A glutamate on an exposed strand sits at the heart of this site on a DUF192 domain-containing protein, offering a binder both its backbone and its charged side chain.

The target: MKLFAYSLAASLLAGSMALAQPATDDPTGPQPKLPTQPLQIKTAAGKVFNFTVEIPKTQQQQDTGEMFRTDIPADSGMLFIWPQPQSTAMWMKNCPVPEDMVFIGADGKIVSIAEMTVPYSLKPIAPPAPVKAVLELQGGLTAKDDISVGDQVIAKPFPGS

The starting minibinder: MKEYTKEELKQIVKDILKAMKEFVKEGKSYLDFLKYIYAENGGRIAIQLEYESGSVILGTDDGSSYELTPEETAEFNKLRAELRKNKPSNQ

Predicted complex (target, then binder):
Amino acid sequence: MKLFAYSLAASLLAGSMALAQPATDDPTGPQPKLPTQPLQIKTAAGKVFNFTVEIPKTQQQQDTGEMFRTDIPADSGMLFIWPQPQSTAMWMKNCPVPEDMVFIGADGKIVSIAEMTVPYSLKPIAPPAPVKAVLELQGGLTAKDDISVGDQVIAKPFPGS
Amino acid sequence: MKEYTKEELKQIVKDILKAMKEFVKEGKSYLDFLKYIYAENGGRIAIQLEYESGSVILGTDDGSSYELTPEETAEFNKLRAELRKNKPSNQ
């Protein structure tokens, strides 16, 4: 999944979807595994969950995201990070399995979660306000682990990480 | 692919709340519920939760969406809290 929300909404560095197919060609297969970093989520109940998340850095890596990937392990994910909070929307283009999309504010707080997103959907999924990052996890994982809006992400580049 | 009407989305919300009530009675989890609605709706709908407003939004694959009313949201969040007390039985 991926894609930066196309610039209609965000127009920033990454992930704009709508410019109706930017000048680059659409990806035709999954991208190779990207460099990773640790990420934790601390729930309001005090539980801590550990993930190893891939970090797309280039525009093409962000646009490809998790496209074509048929298995997203429960301890893995992909973290899209921007230099500043921005209006962002994500989509499920070429994504064959459901995902949980976790939208994260500048302070690391989870401000919105789209649960079990619809495979292959071209509908933009957007949080209600600008966000610093989006974390894509295995579909259903946030419900399984009781992770919810208001919980805290601990990872670069958030404060206290 | 057929587009959802507003009336169909309202009915889906009613069905969702009914299913949540049944799952609470059966001791099933919130994950069990999410998997159920995913399958029941052909993988075409998803639930989005928002922190500040507490809003719940039903998103679809055809570009439409439905924000639950305050009454529907209150019921959904109450039922969700009950379902979150239970762990999936298969784990």

The binder's first strand pairs with target residues Val111 to Glu115, while its second and third helices rest against the neighbouring surface. All structures and binding changes here are computed, and none is measured. Each variant alters the binder and is compared with the best design so far.

What does p.Ile47Lys do in the first strand? The variant is predicted to bind far worse. Binder Ile47 pairs its backbone with target Glu115, whereas lysine makes no lasting contact, and binder Tyr51 also loses target Lys109 and Gly150. A charged side chain may unsettle the strand's placement.

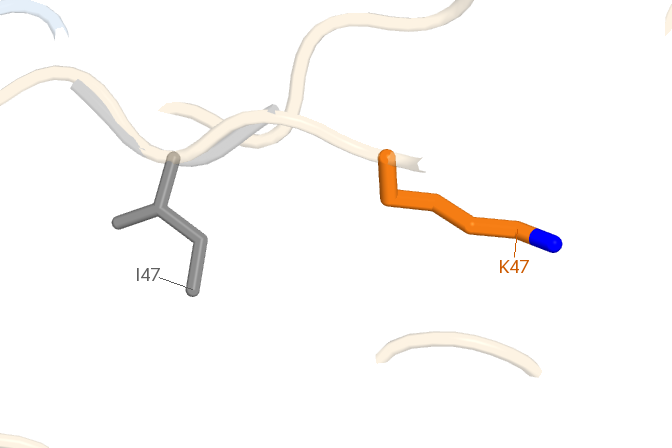
Close-up of p.Ile47Lys with the old binder laid onto the new pose, old side chain gray and new orange; target residues, otherwise blue, are too distant to appear. The close-ups each come from a single predicted structure, whose polar contacts are dashed; only those that persist from model to model count as bonds in the text.

How does the neighbouring p.Gln48Met fare? It is predicted to be harmless, without gain, and is not kept. Glutamine hydrogen-bonds to target Ser112 and the Ala126 backbone. Methionine gives up those bonds, stays against Ala114 and adds Phe103 and Pro127, so nonpolar packing may compensate.

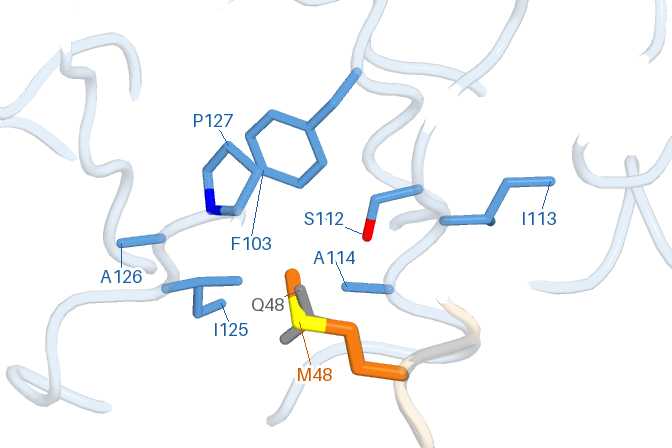
The p.Gln48Met replacement with target Phe103, Ser112, Ala114, Ala126 and Pro127.

What follows from p.Tyr38Ser in the second helix? The predicted effect is strongly negative. The tyrosine ring lies against target Pro98, Met116 and Pro119, while serine only grazes Met116, apparently too short to cover this nonpolar patch.

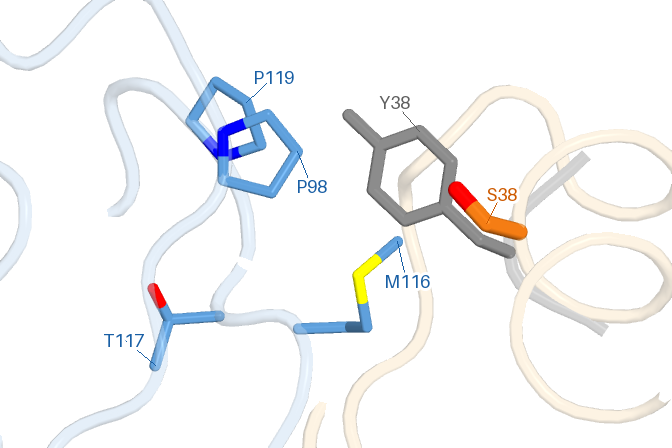
The p.Tyr38Ser replacement with target Pro98, Met116 and Pro119.

And p.Tyr30Gln, in the same helix? It is predicted to be very harmful. Tyrosine hydrogen-bonds to target Glu115 and rests on Glu115 and Ala143. The variant cannot be placed reliably, so its contacts are unknown, though the ring's combination of bulk and hydrogen bonding plausibly matters.

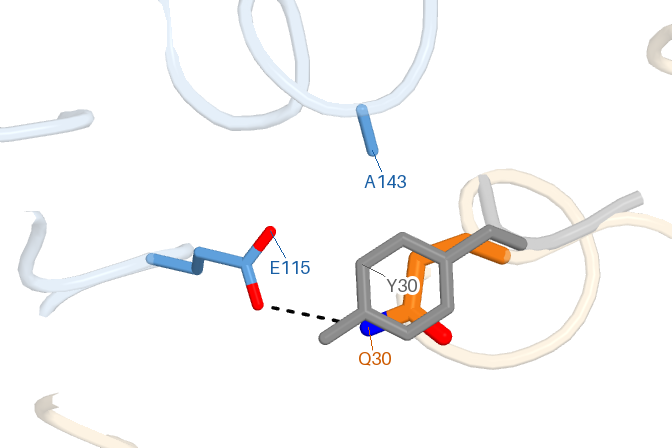
The p.Tyr30Gln replacement with target Glu115 and Ala143.

What happens with p.Leu49Tyr in the first strand? The variant is predicted to bind worse. Leucine's backbone bonds to target Ser112 and Ile113, but tyrosine's pairs with Glu115 as the binder shifts. Binder Leu31 and Leu34 lose packing, suggesting that the new strand alignment suits the helix poorly.

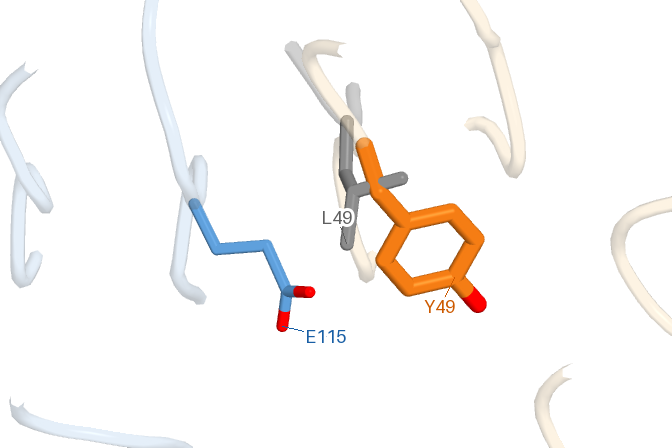
The p.Leu49Tyr replacement with target Glu115, the old binder laid onto the new pose.

What about p.Glu50Phe, next along the strand? The variant is predicted to bind far better and becomes the best design so far. Glutamate touches target Pro128, while phenylalanine lies against both Pro128 and Ser112. An uncharged ring probably fits this surface better, even though binder Asp61 loses contact with target Val118.

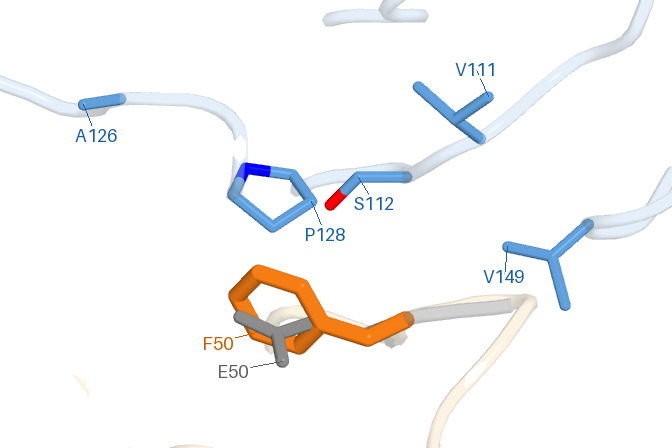
The p.Glu50Phe replacement with target Ser112 and Pro128.

With binder Phe50 carried forward, what does p.Arg80Met do in the third helix? The predicted effect is neutral, and arginine stays. Its hydrogen bond to target Ser148 disappears, and methionine finds no stable partner. Binder Arg84 gains a salt bridge to target Glu115, which may offset the loss.

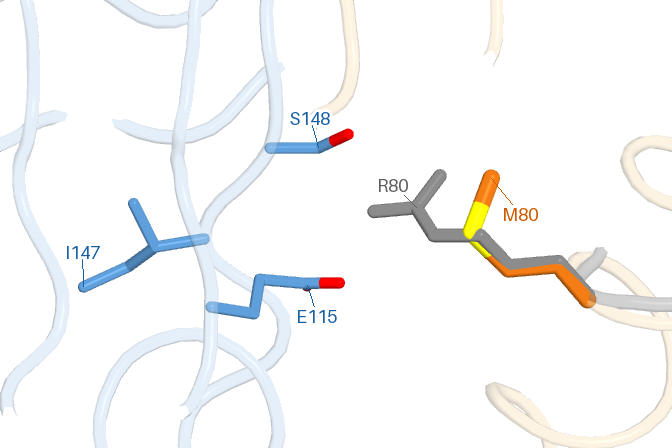
The p.Arg80Met replacement with target Glu115, Ile147 and Ser148.

How does p.Gln48Met behave beside binder Phe50? Here it is predicted to be very harmful. Glutamine's hydrogen bonds vanish, and methionine merely brushes target Ile113, Ala114 and Glu115. Binder Ile47 also loses its backbone pairing with Glu115. The packing that accompanied this replacement earlier is absent, so its tolerance seems to depend on its neighbour.

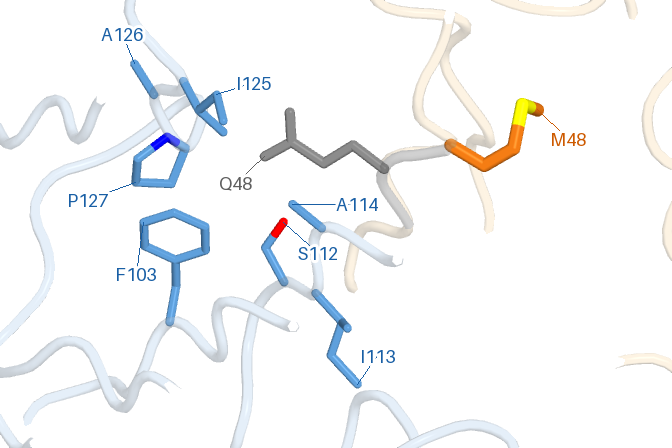
The p.Gln48Met replacement with target Ser112, Ile113, Ala114 and Ala126.

What comes of p.Tyr38Leu in the second helix? The variant is predicted to bind far worse. Leucine retains target Pro98 and Met116 but misses Pro119, and binder Arg80 trades target Ser148 for Glu115. Together with the serine result, this suggests that the patch favors a broad ring over smaller side chains, even nonpolar ones.

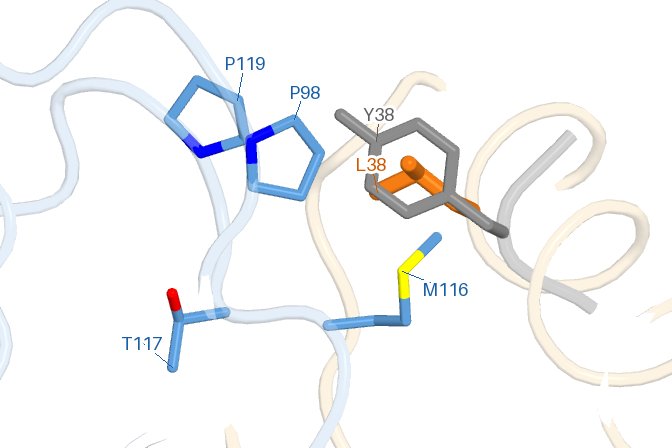
The p.Tyr38Leu replacement with target Pro98, Met116 and Pro119.

How does p.Ala46Asn in the first strand compare? It is predicted to be harmless but no better, and is not kept. Alanine lightly touches target residues Glu115 to Val118. Asparagine bonds to the Glu115 backbone and meets Thr117, perhaps only repaying the cost of removing water from its amide.

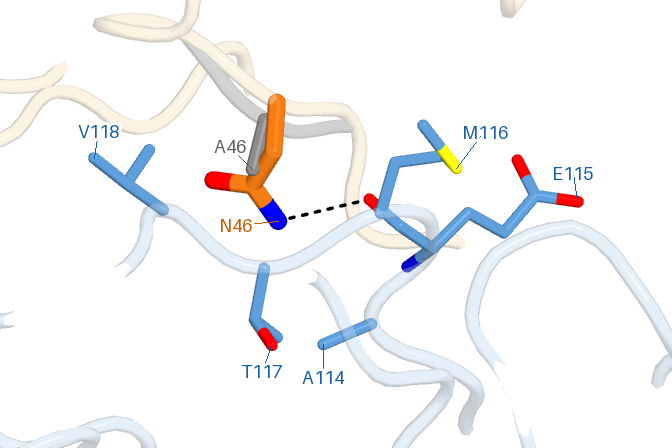
The p.Ala46Asn replacement with target Glu115, Thr117 and Val118.

What is the effect of p.Arg80Leu in the third helix? The predicted effect is strongly negative. Leucine loses the bond to target Ser148, and binder Leu49 stops packing against target Glu115. Methionine also loses the Ser148 bond without penalty, so that alone cannot explain it. Leucine's branched shape or the absence of a compensating salt bridge may matter.

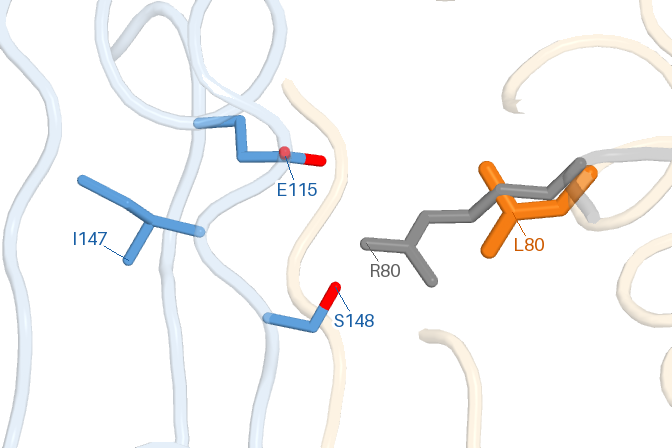
The p.Arg80Leu replacement with target Glu115, Ile147 and Ser148.

What does p.Arg44Leu do in the loop before the first strand? It is predicted to be harmful. Both arginine and leucine only skim target Val118, so the contacts do not explain the difference.

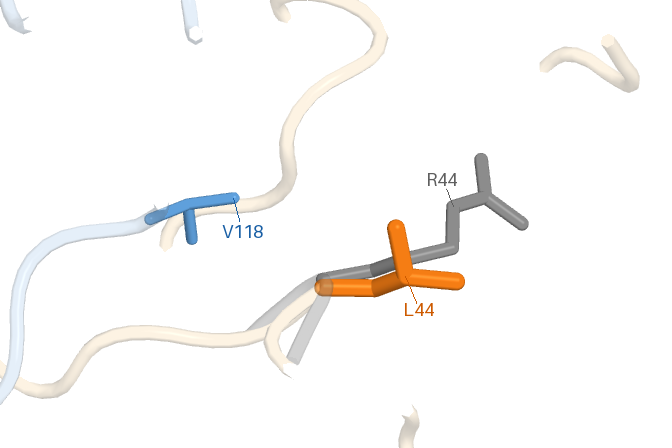
The p.Arg44Leu replacement with target Val118.

And p.Leu49Arg, within the first strand? The variant is predicted to bind far worse. Arginine forms a salt bridge with target Glu115, but its backbone pairing moves from Ile113 to Glu115. The binder shifts, its Ile47 loses its pairing, and its Leu31 and Leu34 lose packing. As with tyrosine, a larger side chain appears to pull the strand out of alignment.

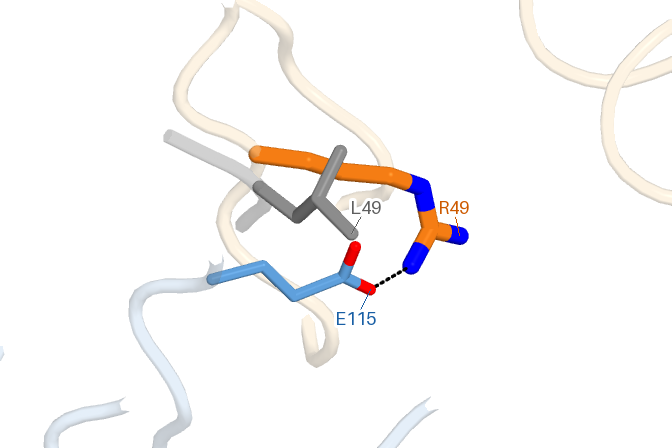
The p.Leu49Arg replacement with target Glu115, the old binder laid onto the new pose.

What does p.Gly63Trp do in the loop after the second strand? It is predicted to be helpful and is carried forward. Glycine scarcely reaches target Lys123, whereas tryptophan rests on Pro124. Binder Asp61 regains target Val118, and the binder's Ser64 backbone bonds to Lys123 again, although binder Tyr38 loses target Pro119. The ring may steady this loop against the target.

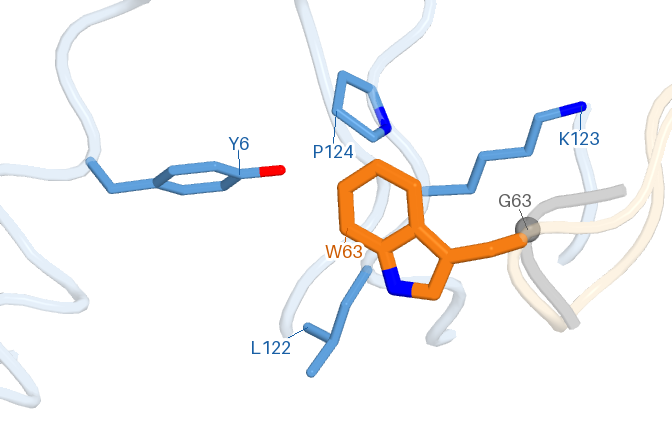
The p.Gly63Trp replacement with target Leu122, Lys123 and Pro124.

How does p.Leu31Gly in the second helix fare? The predicted effect is strongly negative. Leucine lies against target Gly140, Ala143 and Lys144. No trustworthy pose emerges for the variant, but glycine has no side chain to supply that packing and may also weaken the helix.

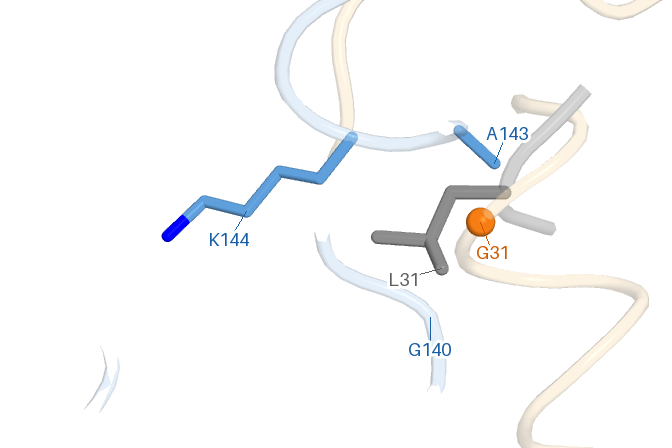
The p.Leu31Gly replacement with target Gly140, Ala143 and Lys144.

What follows from p.Thr60Ser in the second strand? The variant is predicted to bind far worse. Threonine grazes target Val118, Ser121 and Lys123, and serine only Lys123. Such faint contacts hardly explain the drop; threonine's branching may support the binder's own strand.

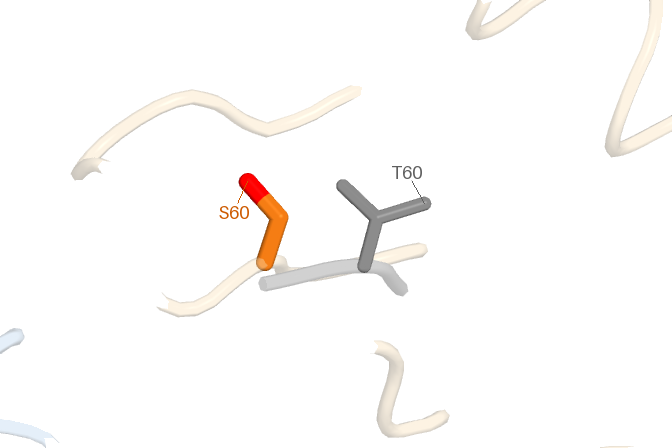
The p.Thr60Ser replacement, with no target residue near enough to be drawn.

The best design overall carries p.Glu50Phe and p.Gly63Trp. It is predicted to bind far better than the start, with a confidently modelled interface.

Its sequence: MKEYTKEELKQIVKDILKAMKEFVKEGKSYLDFLKYIYAENGGRIAIQLFYESGSVILGTDDWSSYELTPEETAEFNKLRAELRKNKPSNQ

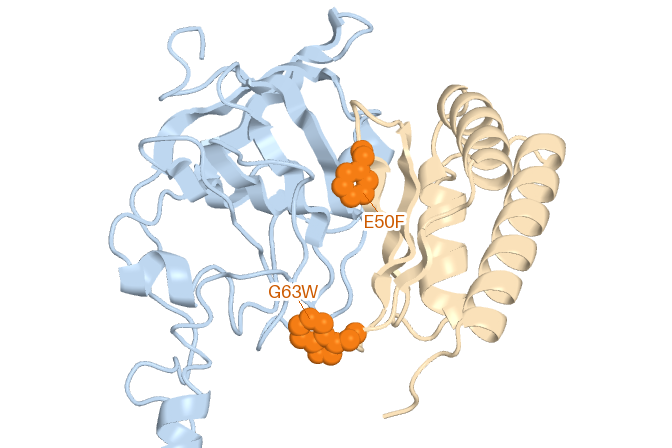
The final complex, with the target pale blue, the binder pale orange and the side chains from p.Glu50Phe and p.Gly63Trp as orange spheres.

The predictions favor a binder whose Ile47, Leu49 and Tyr51 pair their backbones with target Glu115, Ile113 and Val111, with binder Gln48 adding side-chain hydrogen bonds. In the second helix they favor tyrosine at position 30 against target Glu115, leucine at 31 against target Ala143, and tyrosine at 38 over target Pro98 and Met116. The predicted gains come from aromatic rings at binder positions 50 and 63, facing target Pro128 and Pro124.

They disfavor lysine at binder position 47, larger residues that shift the strand at 49, methionine at 48 beside Phe50, leucine at 80, and smaller side chains on the second helix's contact face. They also favor keeping binder Arg44 and Thr60, however lightly these touch the target.